An arginine, long and positively charged, stands out on a strand of the target, a rhodanese-related sulfurtransferase, at a site made largely of nonpolar side chains. The binder is a nanobody, numbered sequentially along its chain rather than by an antibody scheme. All structures and binding effects here are computed predictions, not laboratory measurements.

Target sequence: MPQQIKKGYKALLAEADAVVPTLGIEEVRKLQGQDEVVFVDLRDPREIEREGKMPGAFHCPRGMLEFWIDPESPYHKPVFAQDKRFVFFCAGGWRSALAARTAIEMGLSPVAHLKGGFGAWKKAGAPTEMPQPRSEAQPKTGS

Starting nanobody and initial lead: EVQLVESGGGVVQPGGSLRLSCVASRITFSLLVMAWYRQTPGNQRDWLATINQGGLTAYADSVKGRFTVSRDNAKNTVYLQMNSLRPEDTALYYCRDMWYSYWGQGTLVTVSS

Predicted structure:
């Protein structure tokens, strides 16, 4: 193998864990509905279509995140320029830990992520909804 | 109300050491991710070090190997041990909780010959 991975994903997750506030499901449920808190769903749109979503969450696929955060990007989303608290989540918590680490490095603050992701949200019996099929939800925001 | 109070700043010669403390009150300190920042006049606050509730730490490259963050949950206190200090470390030093974003008022560190 010509490439040698010098820092693996477990090390990256450990680094994220050292700096990113990690919230449990009980803490996150208390935050739901608060105007000063934005939940950011980092999952791929197909995951949301299959598994449902957290009501009121702002959808930002992980692959677009940095470009939506940065006001100098042509893809910037105004929600990330607001004086808000951000709670990132994905399906299980790995993508959101790494994403929150990146967002903090960029200067987005405060940012936390949900331990166990949307999976933990559903397991706890928290509210979910199914989105409109993507072909019917025309047109929202581009990515 | 929630308060973070920094202390331990002062004047020190280059190469010297200082230990900063930040005491938290009226908050569940053991659940917090705590960080140290510093600020020079005319500049934004720069992140230096973070320690999570389990004691895992991270450092900015500019201070790795010279600064050590630690915590004592029984005393609701986070510490910054600063060694091998340089004139460039002269700044107002703040502690912060990373989620609720409470800040202290800062403690001044001056490194001068």
């Amino acid at each position: 193998m010509p490439q040698q991975i010098k820092k693996g994903y477990k090390a990256l997750l450990a680094e994220a864990d050292a700096v990113v506030p990690t919230l449990g499901i009980e803490e996150v449920r208390k935050l739901q509905g608060q105007d000063e808190v934005v939940f950011v769903d980092l999952r791929d749109p197909r995951e949301i279509e299959r598994e449902g979503k957290m009501p009121g969450a702002f959808h930002c696929p992980r692959g677009m995140l940095e470009f939506w955060i940065d006001p100098e990007s042509p893809y910037h989303k105004p929600v990330f320029a607001q004086d808000k608290r951000f709670v990132f989540f994905c399906a299980g918590g790995w993508r959101s830990a790494l994403a929150a680490r990146t967002a903090i490095e960029m200067g987005l603050s405060p940012v936390a992520h949900l331990k166990g992701g949307f999976g933990a949200w559903k397991k706890a019996g928290a509210p979910t909804e199914m989105p409109q099929p993507r072909s019917e939800a025309q047109p929202k925001t581009g990515s | 109300e929630v308060q973070l109070v920094e202390s331990g700043g002062g004047v020190v010669q280059p190469g010297g050491s200082l230990r900063l403390s930040c005491v938290a009150s009226r908050i569940t300190f053991s659940l917090l991710v705590m960080a140290w920042y510093r600020q020079t006049p005319g500049n934004q606050r720069d992140w230096l070090a973070t320690i999570n509730q389990g004691g895992l730490t991270a450092y900015a490259d500019s201070v790795k190997g010279r600064f050590t963050v630690s915590r004592d949950n029984a005393k609701n206190t986070v510490y910054l041990q600063m060694n091998s200090l340089r004139p460039e470390d002269t700044a107002l030093y703040y502690c912060r909780d990373m989620w609720y974003s409470y800040w202290g008022q800062g403690t001044l560190v001056t490194v001068s010959s």

Q: Suppose I introduce phenylalanine in place of Leu56, in the binder's CDR2 loop. What happens to predicted binding?

A: It decreases sharply. Leu56 rests against Asp17 and Ala18 on a target helix, whereas the variant has no reliable bound arrangement. A broad, rigid ring may fit this spot less easily than a more flexible chain. Leucine stays.

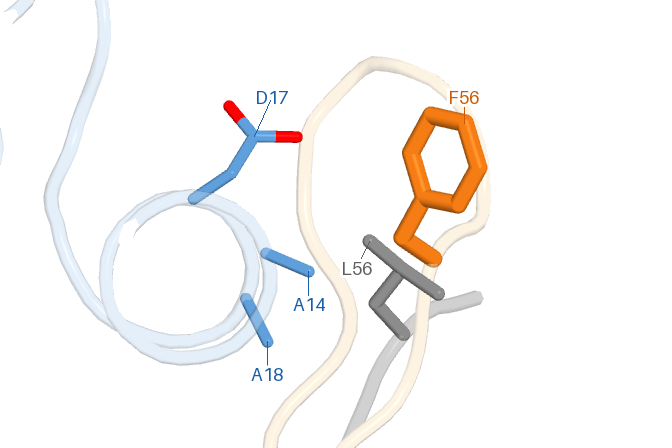
Phenylalanine (orange) in place of binder Leu56 (gray), with target Ala14, Asp17 and Ala18 (blue). In every panel, a dashed line is a polar contact in that particular model; the text follows the consensus of the predictions, so the two can differ.

Q: Proline in place of Ile51, in CDR2: keep or toss, binding-wise?

A: Toss; predicted binding worsens greatly. Ile51 only grazes target Ala18, so that contact hardly explains why the variant cannot be placed with confidence. Proline restricts the backbone and lacks an amide hydrogen, which may disturb the binder's adjacent contact residues, Thr50 and Asn52.

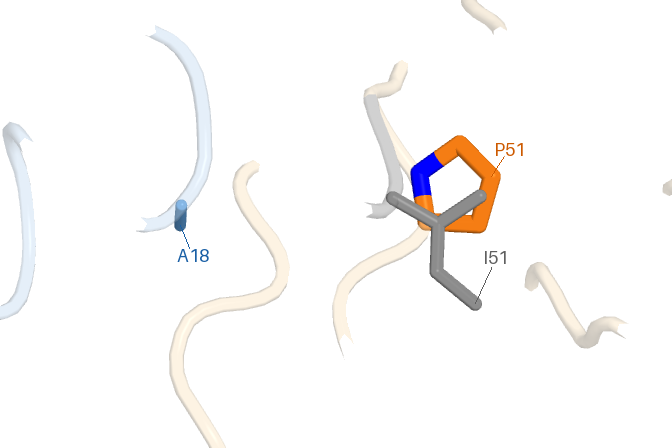
Proline in place of binder Ile51, laid onto the earlier design's pose beside target Ala18.

Q: What's the predicted effect on binding of isoleucine in place of Val33, in CDR1?

A: Strongly negative, so valine remains. Val33 sits against target Pro21, and with isoleucine no dependable complex emerges. The swap preserves nonpolar character and adds just one carbon, which suggests that there is very little spare room here.

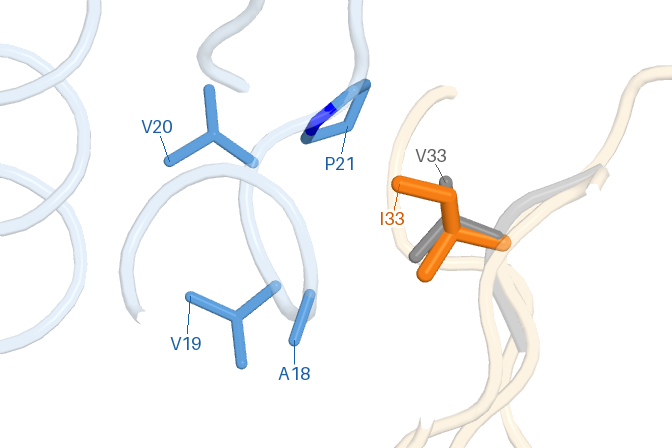
Isoleucine in place of binder Val33, with target Ala18, Val19, Val20 and Pro21.

Q: If phenylalanine in place of Met98, in CDR3, were adopted, would it be worth keeping?

A: No, predicted binding declines steeply. Met98 also leans on target Pro21, but this variant finds no convincing position on the target. Both side chains are hydrophobic, so shape is the likelier issue: methionine can bend around a proline ring in ways that phenylalanine cannot.

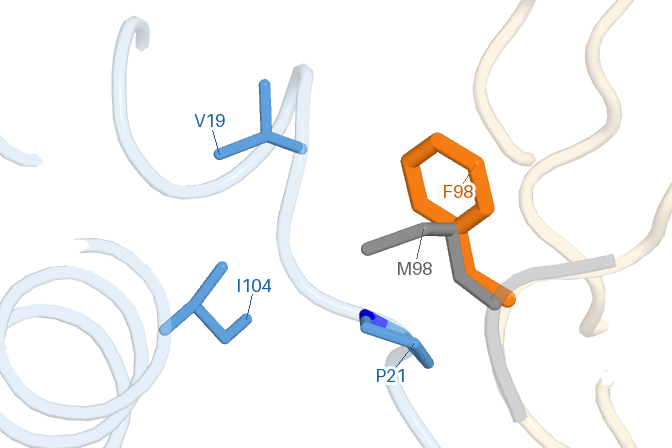
Phenylalanine in place of binder Met98, with target Val19, Pro21 and Ile104.

Q: Say I introduce threonine in place of Ile51, in CDR2. What happens to predicted binding?

A: It stays about the same, and the current lead keeps isoleucine. Either residue merely brushes target Ala18. Both branch close to the backbone and retain the amide hydrogen that proline lacks, so preserving backbone shape may matter more here than side-chain polarity.

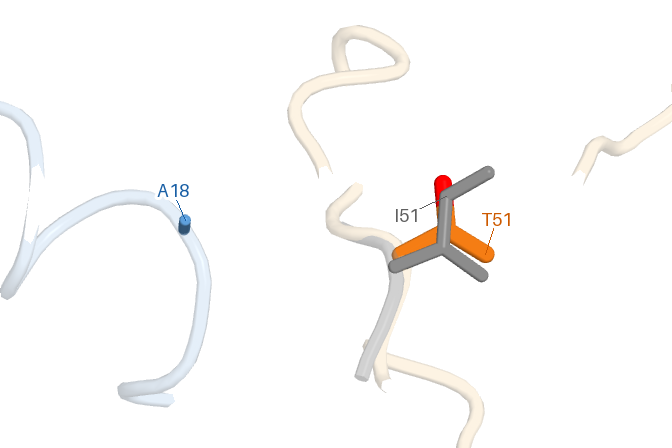
Threonine in place of binder Ile51, with target Ala18.

Q: Aspartate in place of Trp99, in CDR3: keep or toss?

A: Toss; modelled binding is far worse. Trp99 nestles among target Pro21, Leu23, Arg85, Phe86, Val87, Pro110, Val111 and Ala112, while its backbone hydrogen-bonds to Arg85. With aspartate, no trustworthy pose is found. A short, charged side chain probably leaves this mostly nonpolar pocket unfilled, and burying it would mean stripping away its surrounding water.

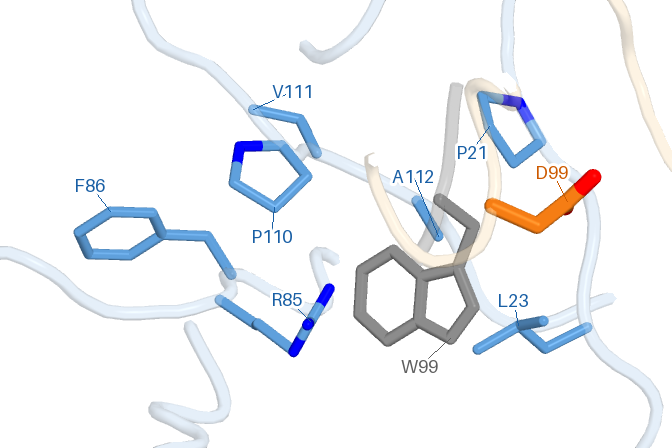
Aspartate in place of binder Trp99, overlaid on the earlier design's pose with target Pro21, Leu23, Arg85, Phe86, Pro110, Val111 and Ala112.

Q: What's the expected effect on binding of isoleucine in place of Thr50, in CDR2?

A: Negative, and by a wide margin. Thr50 lies against target Val19, which might seem a good partner for isoleucine, yet the variant has no well-defined placement. The added bulk, the lost hydroxyl or both could be responsible. Threonine is retained.

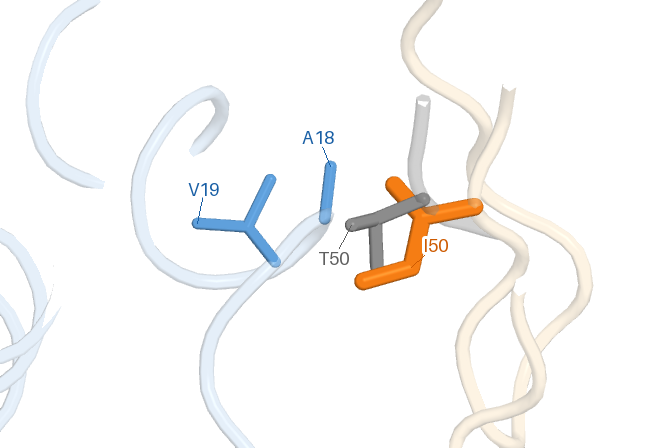
Isoleucine in place of binder Thr50, with target Ala18 and Val19.

Q: Would lysine in place of Arg96, in CDR3, be worth keeping for binding purposes?

A: No, predicted binding declines with it. Arg96 hydrogen-bonds to target Ser109, which lysine scarcely reaches. One reading is that lysine keeps a positive charge near the interface while giving up the bond that helps to accommodate it.

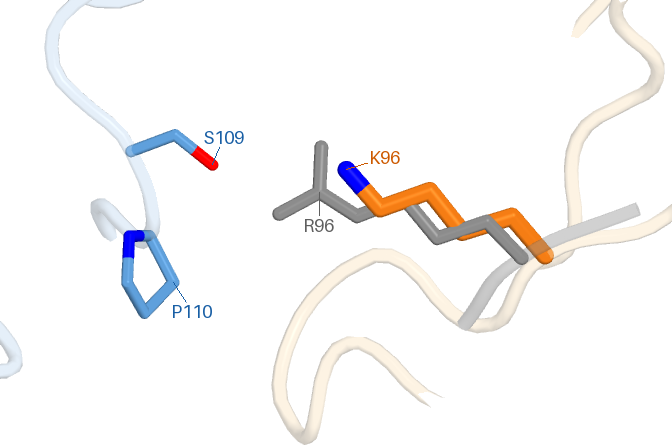
Lysine in place of binder Arg96, with target Ser109 and Pro110.

Q: Suppose I put isoleucine in place of Ala58, in CDR2. What happens to modelled binding?

A: It falls a long way, so alanine stays. Ala58 makes only glancing contact with target Ala18 and Val19, and the variant cannot be positioned reliably. A light contact need not mean free space: alanine's small size may be what lets the two surfaces approach.

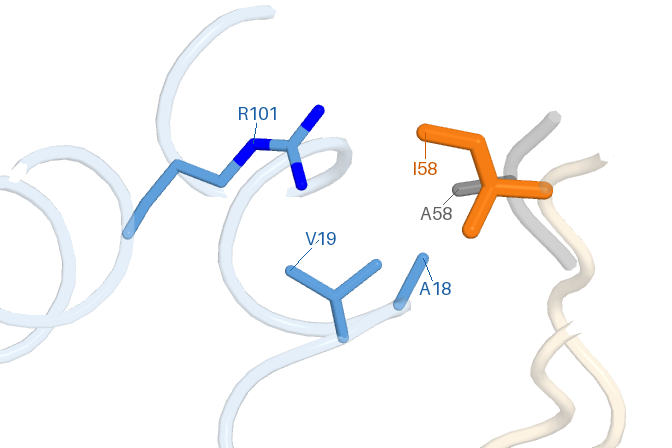
Isoleucine in place of binder Ala58, with target Ala18, Val19 and Arg101.

Q: Threonine in place of Trp99, in CDR3: keep or toss, binding-wise?

A: Toss; predicted binding worsens drastically. Tryptophan's extensive packing and its backbone bond to target Arg85 give way to an uncertain pose. Threonine is uncharged yet fares much as aspartate does, which points to the loss of the large aromatic ring as the shared problem.

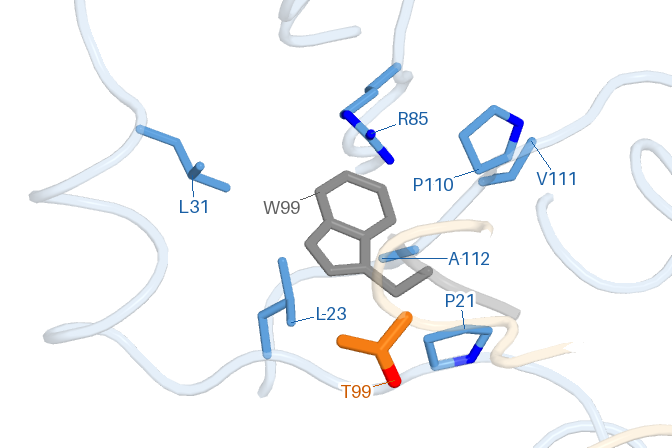
Threonine in place of binder Trp99, laid onto the earlier design's pose with target Pro21, Leu23, Leu31, Arg85, Pro110, Val111 and Ala112.

Q: What's the predicted effect on binding of aspartate in place of Ser101, in CDR3?

A: Negative, and the swap is dropped. Ser101 lightly touches target Pro110, while aspartate holds no lasting contact with the target, even with Arg85. So small a lost contact explains little, though a charge without a partner may carry its own cost.

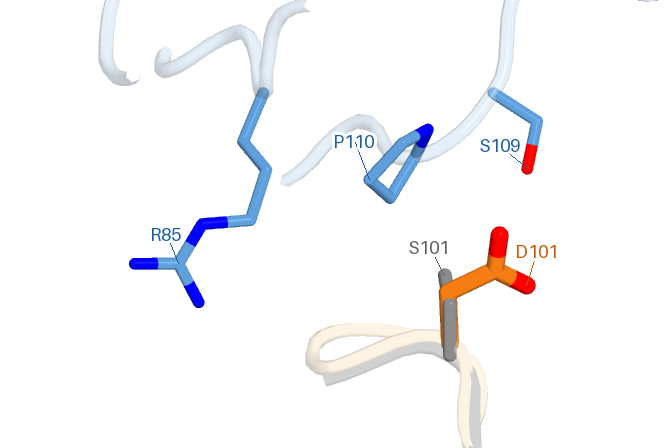
Aspartate in place of binder Ser101, with target Arg85, Ser109 and Pro110.

Q: If isoleucine in place of Asn52, in CDR2, were adopted, would it be worth keeping?

A: No, computed binding declines severely. Asn52 hydrogen-bonds to both the backbone and the side chain of target Asp17 and rests on Ala18. Isoleucine's side chain cannot form such bonds, a likely reason that the variant yields no credible complex.

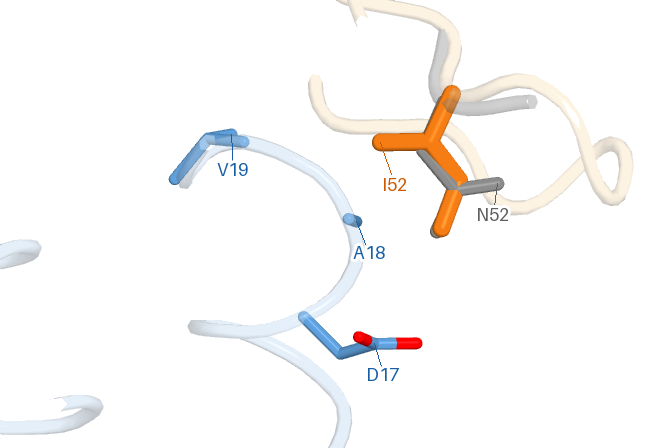
Isoleucine in place of binder Asn52, overlaid on the earlier design's pose with target Asp17, Ala18 and Val19.

Q: Say I introduce leucine in place of Arg96, in CDR3. What happens to predicted binding?

A: It increases, and this variant becomes the current lead. The hydrogen bond to target Ser109 disappears and leucine makes no persistent target contact, so the contacts do not explain the gain. Given the decline with lysine, perhaps positive charge is a burden here, or leucine better supports the shape of CDR3.

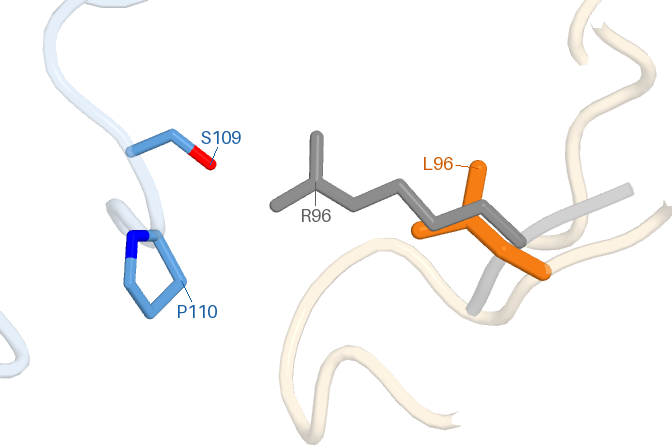
Leucine in place of binder Arg96, with target Ser109 and Pro110.

Q: With Leu96 carried forward, leucine in place of Thr50, in CDR2: keep or toss?

A: Toss; expected binding is much worse. In the current lead, Thr50 only skims target Ala18 and Val19, yet leucine leaves the binder without a reliable pose. As isoleucine behaves similarly, this position appears to need a small side chain, a hydroxyl or both.

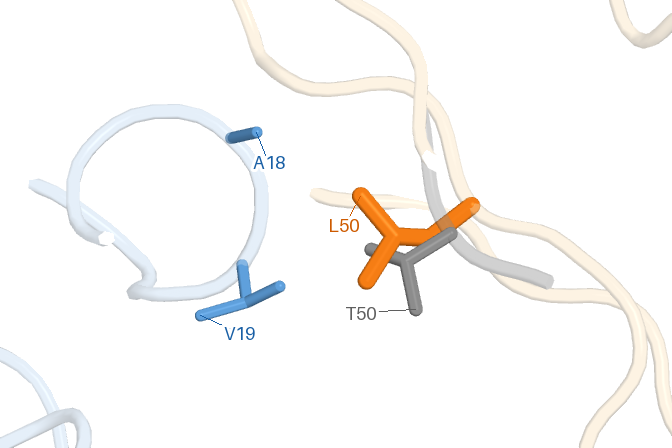
Leucine in place of binder Thr50, with target Ala18 and Val19.

Q: What's the predicted effect on binding of lysine in place of Leu56, in CDR2?

A: Neutral, so the current lead stands. Leucine lies against target Asp17 and Ala18, while lysine keeps only the Ala18 contact and forms no salt bridge with Asp17. Its flexible hydrocarbon stem may stand in for leucine in a way that phenylalanine's ring cannot.

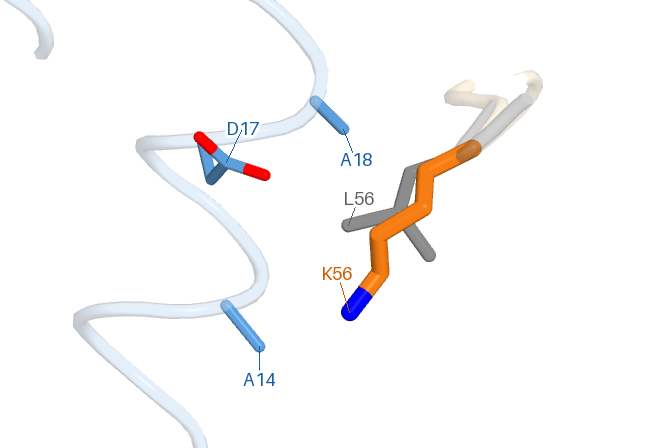
Lysine in place of binder Leu56, with target Ala14, Asp17 and Ala18.

Q: Would phenylalanine in place of Tyr100, in CDR3, be worth keeping for binding purposes?

A: Not especially; predicted binding barely changes, and the swap is not adopted. In the current lead, Tyr100 presses against target Arg85, which phenylalanine only grazes. Neither the tyrosine hydroxyl nor that closer packing seems to contribute much.

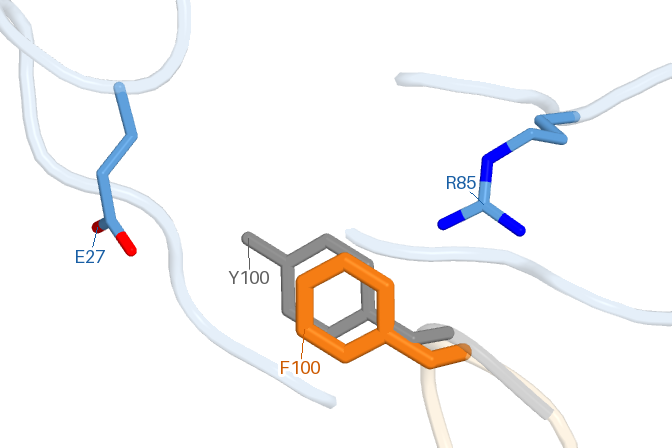
Phenylalanine in place of binder Tyr100, with target Glu27 and Arg85.

Q: Suppose I introduce aspartate in place of Tyr100, in CDR3. What happens to predicted binding?

A: It increases, making this variant the current lead. Tyrosine's packing against target Arg85 is replaced by a salt bridge, and this pairing of opposite charges plausibly drives the gain. Shifts elsewhere may contribute: binder Leu32 now meets target Pro21, and binder Thr50 hydrogen-bonds to the backbone of target Ala18, although binder Asn52 no longer rests on that alanine.

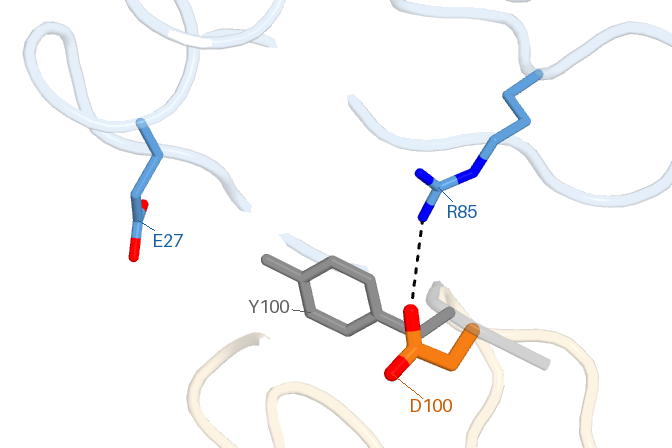
Aspartate in place of binder Tyr100, with target Glu27 and Arg85.

The best design overall carries leucine in place of Arg96 and aspartate in place of Tyr100. It is predicted to bind far better than the starting nanobody, and its interface is modelled with confidence.

Final sequence: EVQLVESGGGVVQPGGSLRLSCVASRITFSLLVMAWYRQTPGNQRDWLATINQGGLTAYADSVKGRFTVSRDNAKNTVYLQMNSLRPEDTALYYCLDMWDSYWGQGTLVTVSS

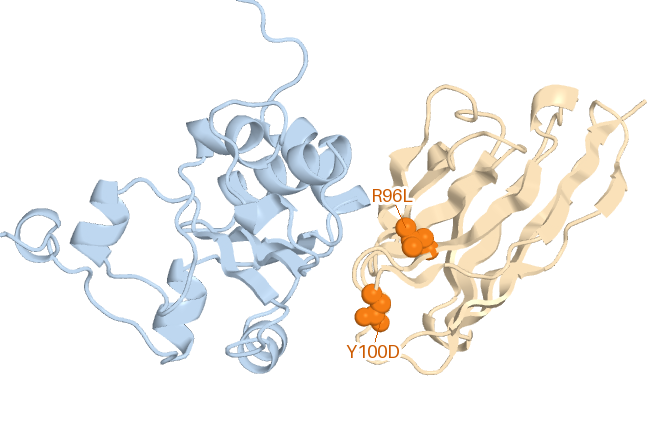
The whole final complex, with the target pale blue, the binder pale orange and the changed side chains, Leu96 and Asp100, as orange spheres.

The predictions favor a binder anchored by a large aromatic side chain at position 99, where tryptophan fills the target's mostly nonpolar pocket and bonds through its backbone to Arg85. Beside it, they favor aspartate at 100 to pair with that arginine. Placement matters, since the same acid at 101 finds no partner. At 96, uncharged leucine is preferred to arginine or lysine, even without a steady target contact.

Around target Val19, Pro21 and Leu23, the favored design offers close nonpolar packing from Leu32, Val33 and Met98, while its Phe29 lies against target Leu31. Along the helix bearing target Asp17 and Ala18, the predictions favor compact hydrogen-bonding side chains, the binder's Asn52 and Thr50, with leucine or lysine at 56.

The swaps to avoid, by these predictions, are small polar residues at 99, larger hydrophobic ones at 50, proline at 51, a nonpolar replacement at 52, extra bulk at 33 or 58, and a phenylalanine ring at 56 or 98. Although much of this site is nonpolar, it appears to reward close fit and well-placed polar partners more than added hydrophobic bulk.